Researcher: The target is a bacterial DUF5615 domain-containing protein, possibly one domain of a longer chain. Its site spans a helix, several strands and nearby loops, and the binder is a 71-residue minibinder.

Target sequence: MNLVADESLLGAIIDRLRADGHTVRAIRDTNGGAPDTDVLTIAVNEHAVLLTQDKDFGELVFRNRLTHTGIVLIRLTGMSADDRAQLVSEVIRDHANELPTAFTVVSNNGVRIRPVTPP

Starting binder: SEEERILDEAWSGLGAAIHMRIDLGEVPSEKELKELLRRLKSIPFTKPYHRRNAGWLEFMISIVIEEVESQ

Here is the predicted structure of the unmutated complex.
Amino acid sequence: MNLVADESLLGAIIDRLRADGHTVRAIRDTNGGAPDTDVLTIAVNEHAVLLTQDKDFGELVFRNRLTHTGIVLIRLTGMSADDRAQLVSEVIRDHANELPTAFTVVSNNGVRIRPVTPP
Amino acid sequence: SEEERILDEAWSGLGAAIHMRIDLGEVPSEKELKELLRRLKSIPFTKPYHRRNAGWLEFMISIVIEEVESQ
Repeated sequence: MNLVADESLLGAIIDRLRADGHTVRAIRDTNGGAPDTDVLTIAVNEHAVLLTQDKDFGELVFRNRLTHTGIVLIRLTGMSADDRAQLVSEVIRDHANELPTAFTVVSNNGVRIRPVTPP
Repeated sequence: SEEERILDEAWSGLGAAIHMRIDLGEVPSEKELKELLRRLKSIPFTKPYHRRNAGWLEFMISIVIEEVESQ
């Protein structure tokens, strides 16, 4: 699966998803310091799902109406890096067909998927 | 417009609630979040992009409420 990880995303999650066989562009490595609007554009151009811990992407998409791809917002607290990586790995595996067209929230209370139509 | 003002208020309330574990500022109570959700659901937004904005806010506010209730 094609994935873009913004600078907020925990490195252990990136490492795990690459080990699972996903193609992950880590913005910190390829486009460090890029504003959130550029990160969205990169994800769209690569037909990739954006992985982030930064809720501001919801605002860019739904308040400011920017063009977007599927977004996964990670809101995990009180978990080890390895447990977070395992959980995200399972979410990507189990929901791969839904994620490219949805805004998804992964929280300690579960996975919530909101299907969206591009503007 | 009135719809834009309602949405702006909801965004401010949600922003505070999302950061409540880190921020020491004022954070909406569970009751305030539930009232915000009810208000958003009751408004017949007239523009599709206002409806899409409100829909996502409802989605996120519901998630934050569940997080608060589980603690």

Modeller: The structures and binding outcomes here are all computed predictions, not measurements. The binder's first helix lies against target K55, E59, F62 and R63. Its third helix runs from target F62 across the strand residues F103, V105, R112 and R114 to loop residues R75 and N109.

Researcher: Binder E67, in the third helix, forms a salt bridge with target R75. Which direction does binding move with E67S?

Modeller: Downward, in the prediction. The variant has no reliable bound arrangement. Serine is short and uncharged, so losing the attraction to R75 is a likely cause.

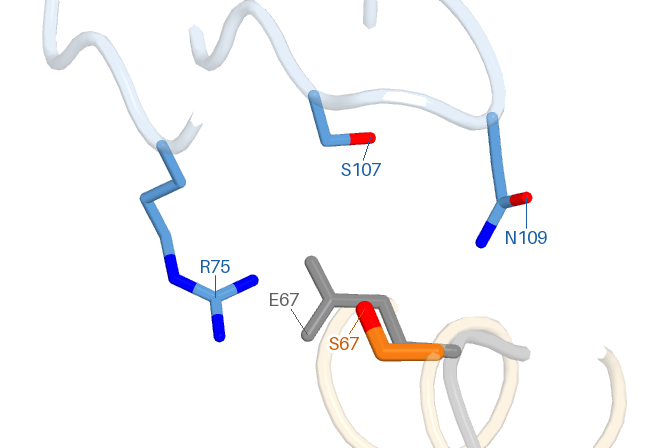
Binder E67S, with the old side chain gray, the new one orange, and target R75, S107 and N109 blue. Each close-up shows one of several predicted models, with close polar atoms joined by dashes; the description keeps to bonds found in a majority of the models.

Researcher: Binder R21, in the first helix, rests against target T77. Does R21M help or hurt?

Modeller: It is predicted to hurt. Methionine keeps a long side chain without the charge, but the variant's placement is too uncertain to show why that matters.

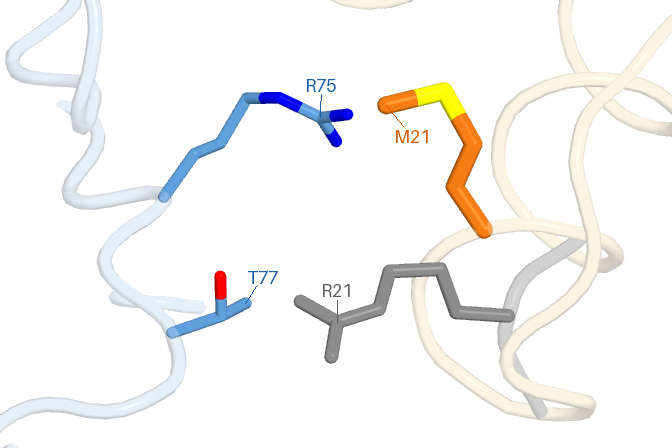
Binder R21M, laid onto the earlier design's pose, near target R75 and T77.

Researcher: Binder W56, in the third helix, sits against target G58, F62 and F103. Is the W56F variant predicted to bind more strongly?

Modeller: Yes, it appears to, and it becomes the best design so far. Phenylalanine keeps the same partners, and binder E66 gains a backbone hydrogen bond to target N109. The smaller ring may fit this hydrophobic patch more comfortably.

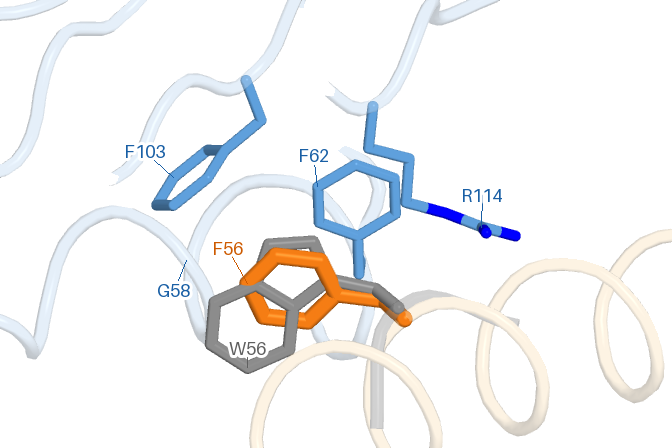
Binder W56F with target G58, F62, F103 and R114.

Researcher: With F56 in place, binder I18 in the first helix touches target K55 and R75, while binder R21 has no lasting partner. Does I18M with R21L make the binder stick better?

Modeller: No, predicted binding gets worse. M18 keeps only K55, L21 grazes R75, and binder W11 picks up target G58. Either substitution could be responsible.

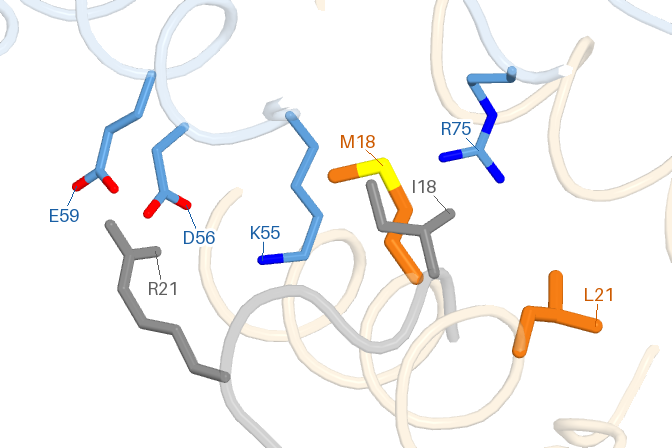
Binder I18M and R21L with target K55, D56, E59 and R75.

Researcher: Does R21L alone, replacing that same unpartnered arginine, weaken or strengthen binding?

Modeller: It greatly weakens modelled binding, and no dependable pose emerges. The contacts don't explain this, though the milder loss with the pair suggests that M18 partly compensates.

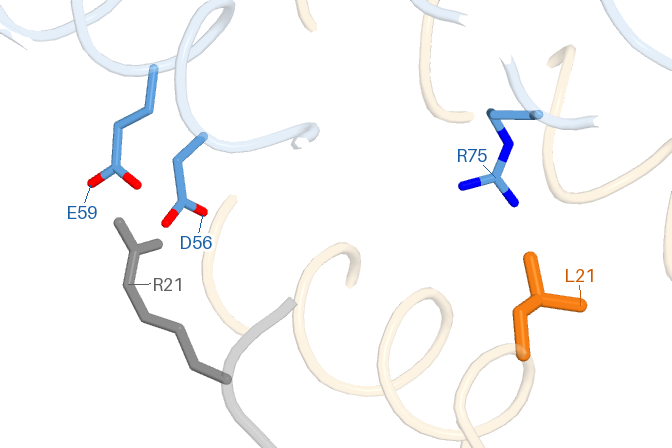
Binder R21L, laid onto the earlier design's pose, near target D56, E59 and R75.

Researcher: Neighbouring binder I22 also makes no consistent contact. Would ordering I22D give me a better binder than I have now?

Modeller: Yes, a better one is expected. D22 forms a salt bridge with target R75, a charge match that probably explains the gain, although binder R21 now sits near that same positive charge. Binder W11 gains contact with target F62, and binder N53 trades packing against F62 for a hydrogen bond to its backbone. I22D is carried forward with W56F.

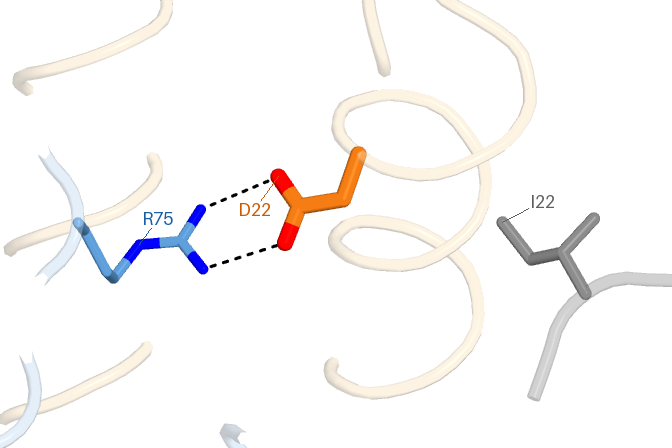
Binder I22D beside target R75, with the old binder laid onto the new pose.

Researcher: Binder F56 covers target G58, F62 and F103. Which way does binding move with F56P?

Modeller: Sharply downward, as computed. P56 touches target F62 and R114 but leaves G58 and F103. Proline removes the aromatic ring and cannot donate a helical backbone hydrogen bond, so both packing and helix probably suffer.

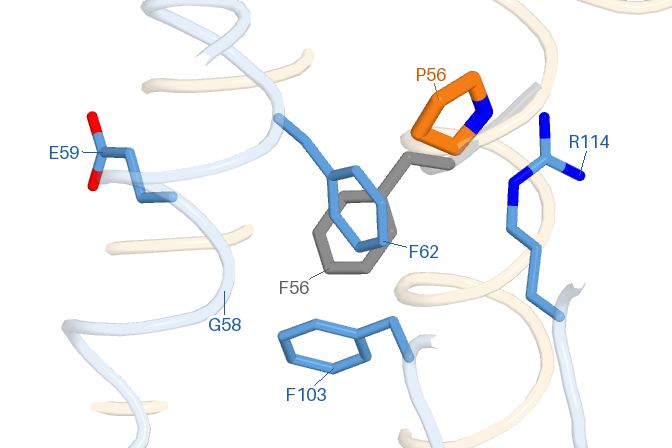
Binder F56P with target G58, E59, F62, F103 and R114.

Researcher: Binder W11, in the first helix, lies against target E59, F62 and R63, and binder G55, in the third, just reaches target R114. Does W11F with G55S help or hurt?

Modeller: It hurts predicted binding badly. Yet F11 keeps the same partners, S55 hydrogen-bonds to R114, and further contacts appear nearby. The contacts don't account for the loss, and this variant cannot separate the substitutions.

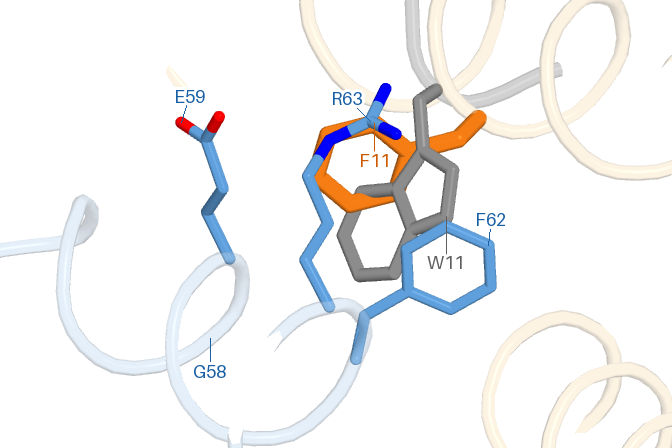
Binder W11F with target G58, E59, F62 and R63.

Researcher: Binder D8, in the first helix, has a salt bridge with target R63. Is D8L predicted to bind more strongly?

Modeller: No, it appears to bind far more weakly. L8 hardly meets R63, binder W11 loses that residue too, and the bridge from binder D22 to target R75 disappears. Some packing is gained elsewhere, but the acid may be what holds this helix in position.

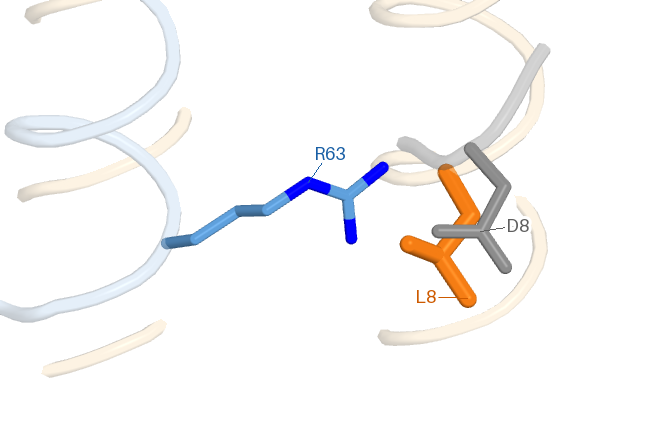
Binder D8L beside target R63.

Researcher: At opposite ends of the third helix, binder Y49 leans on target R65 and hydrogen-bonds to the backbone of target R63, while binder S70 brushes target N109. Does Y49F with S70D improve binding?

Modeller: No, predicted binding stays roughly where it was, so neither is kept. F49 rests against R63 and R65, and D70 hydrogen-bonds to N109. The tyrosine hydroxyl may matter little, or the changes may cancel.

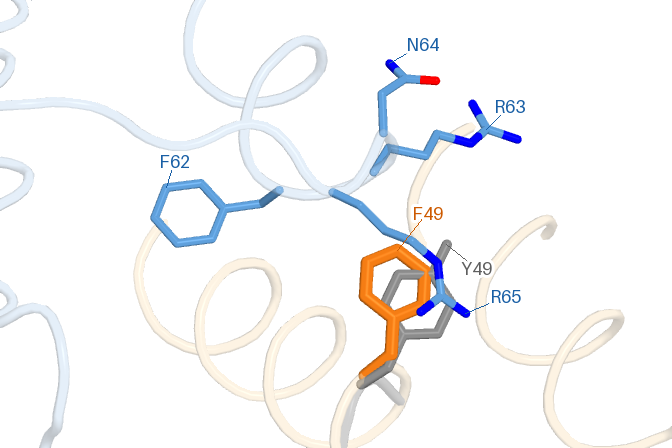
Binder Y49F with target F62, R63, N64 and R65.

Researcher: Binder D8 pairs with target R63, and binder F56 contacts target G58, F62 and F103. Does D8P with F56S weaken or strengthen binding?

Modeller: It weakens computed binding greatly. The pose shifts, P8 only skims R63, and binder D22 loses target R75. S56 touches F62 and hydrogen-bonds to target R114. Losing either the salt bridge at position 8 or the aromatic ring could be costly, and their shares are unknown.

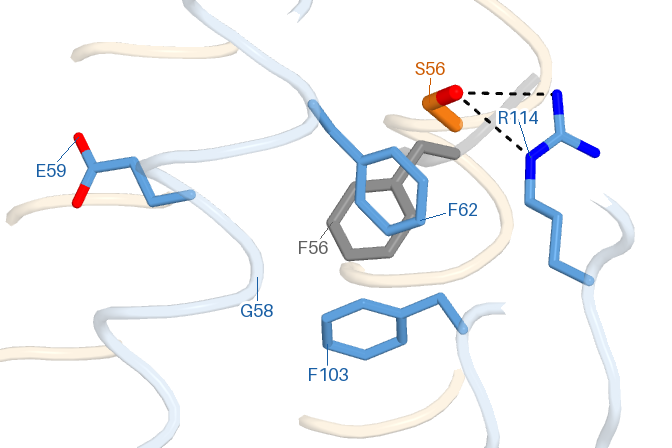
Binder F56S with target G58, E59, F62, F103 and R114.

Researcher: Binder G55 makes only glancing contact with target R114. Would ordering G55W give me a better binder?

Modeller: No, a far worse one is predicted. W55 makes a backbone hydrogen bond to R114 and spreads over it and target P115, P118 and P119, while binder F59 loses target I113. Since the variant containing G55S also fared poorly, glycine may allow a close approach that side chains disturb.

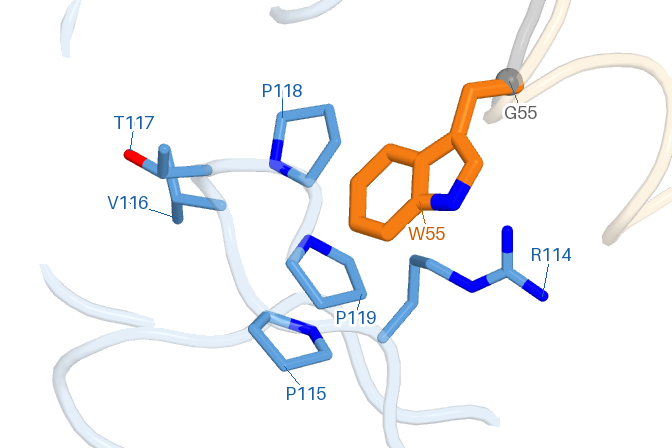
Binder G55W with the target stretch from R114 to P119.

Researcher: In the best design so far, binder I18 touches target K55, and binder R21 lies near the like-charged target R75. Is I18M with R21L predicted to bind more strongly here?

Modeller: Yes, it appears stronger, and both substitutions join W56F and I22D. M18 reaches K55 and R75, L21 has no regular partner, and binder N53 loses its hydrogen bond to target F62. The same pair was unfavorable before I22D. Plausibly, once D22 engages R75, removing R21 relieves repulsion while flexible methionine adds packing, though neither effect is isolated.

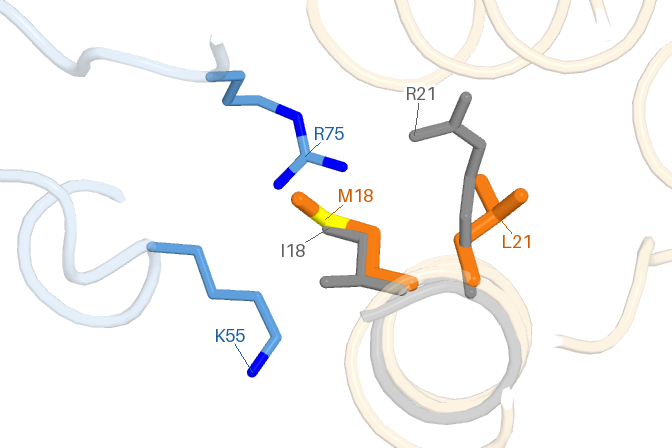
Binder I18M and R21L with target K55 and R75.

Researcher: In the third helix, binder R52 lightly contacts target V61, F62, R114 and V116, and binder F59 lies across target V105, R112, I113 and R114. Which direction does binding move with R52E and F59H?

Modeller: Downward, by prediction. E52 sits against F62, and H59 retains only R112 and R114, although binder M60 gains V105. The more polar histidine may suit this strand surface poorly, but the charge reversal could also contribute.

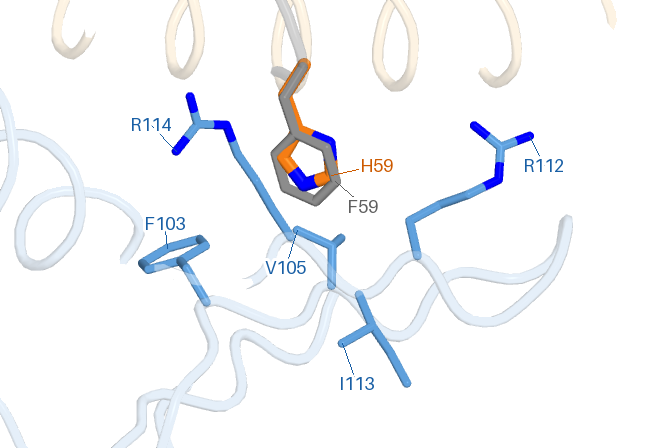
Binder F59H with target F103, V105, R112, I113 and R114.

Researcher: Binder E66, late in the third helix, has a salt bridge with target R112 and a backbone hydrogen bond to target N109. Does E66N help or hurt?

Modeller: Neither, as modelled, so E66 stays. Asparagine keeps the backbone bond and loses the salt bridge, which suggests that this charge pair adds little.

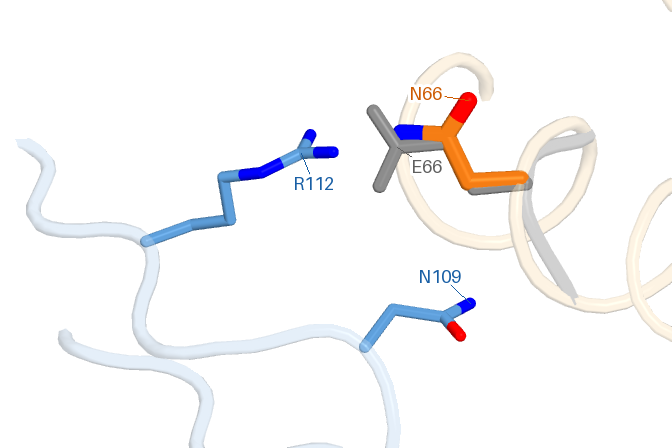
Binder E66N with target N109 and R112.

Researcher: Binder F59 spans target V105, R112, I113 and R114. Is F59V predicted to bind more strongly?

Modeller: No, it appears much weaker. V59 reaches only V105 and R112. Binder M60 and I63 find new contacts, but binder W11 loses target F62 and binder S70 loses its hydrogen bond to target N109. Valine is probably too small to replace the ring.

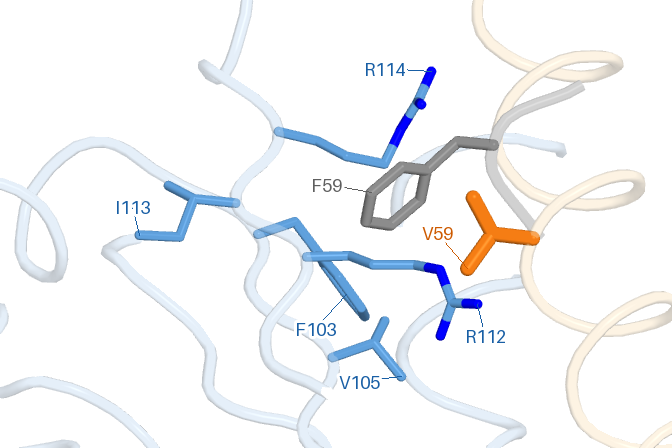
Binder F59V with target F103, V105, R112, I113 and R114.

Researcher: Binder D8 bridges to target R63, and binder W11 contacts target E59, F62 and R63. Does D8E with W11F make the binder stick better?

Modeller: No, expected binding is about the same, and the pair is not kept. E8 preserves the bridge, and F11 retains E59 and F62. Binder L7 also meets F62, while binder D22 and D23 form salt bridges with target K55. Phenylalanine seems tolerable here, which points toward G55S in the earlier pairing, unless D8E is compensating.

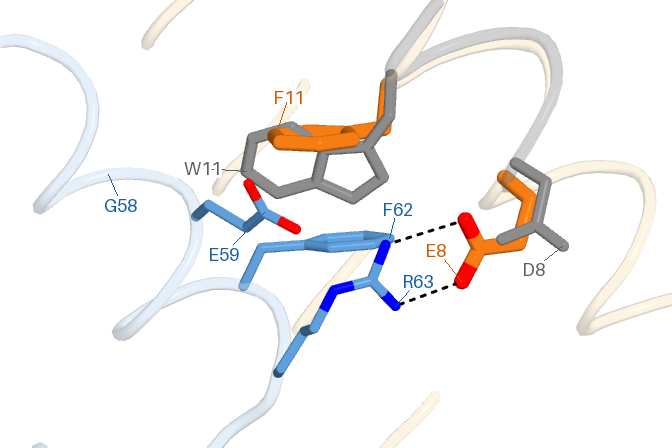
Binder W11F and D8E with target G58, E59, F62 and R63.

Researcher: Binder Y49 rests on target R65. Does Y49E weaken or strengthen binding?

Modeller: Neither; predicted binding is steady, and Y49 remains. E49 still lies against R65, without a salt bridge, and binder N53 regains its hydrogen bond to the backbone of target F62. This position seems not to need a ring.

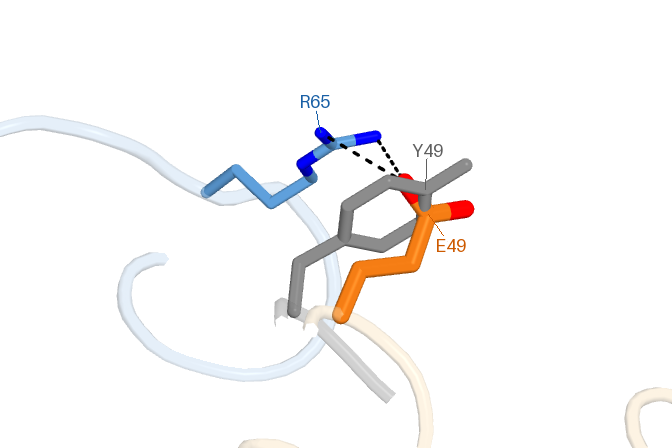
Binder Y49E beside target R65.

Researcher: Would ordering F59I, replacing the binder ring that covers target V105, R112, I113 and R114, give me a better binder?

Modeller: No, a worse one is expected. I59 keeps all but I113. Binder F56 and M60 gain target L73, but binder W11 and S70 lose the same contacts as with valine. Isoleucine's extra carbon may explain the milder loss, while a flat, nonpolar ring still seems the better fit.

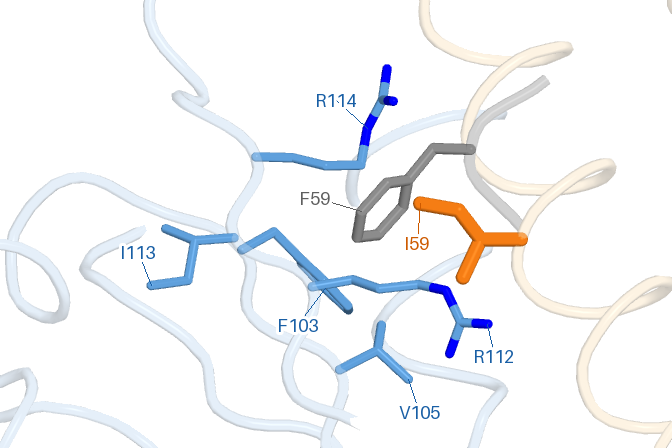
Binder F59I with target F103, V105, R112, I113 and R114.

Researcher: Which design comes out best overall?

Modeller: The one carrying I18M, R21L, I22D and W56F. It is predicted to bind far better than the start, with a confidently modelled interface.

Final binder: SEEERILDEAWSGLGAAMHMLDDLGEVPSEKELKELLRRLKSIPFTKPYHRRNAGFLEFMISIVIEEVESQ

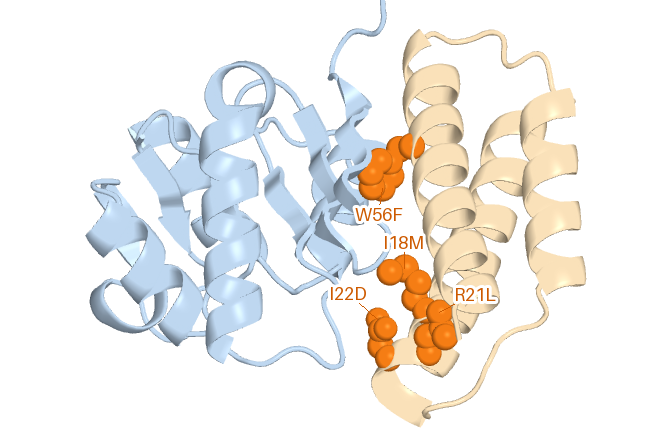
The whole final complex, with the target pale blue, the binder pale orange and the side chains changed by I18M, R21L, I22D and W56F as orange spheres.

Researcher: What does this target want from a binder?

Modeller: The predictions favor an aromatic centre flanked by acids. Phenylalanine suits binder position 56, against target G58, F62 and F103, and position 59, across the target strands beside binder I63. An aromatic residue at binder position 11 covers the target helix. Acids are favored at binder position 8, facing target R63, and at 22 and 67, facing target R75. Binder M18 and L21 are favored together, but only with D22 present.

Binder positions 49 and 66, and perhaps 70, look more forgiving. The predictions argue against removing the acids at 8 or 67, putting smaller or polar residues in place of either central phenylalanine, introducing proline into the contact helices, or enlarging binder G55, even when the larger side chain makes more contacts.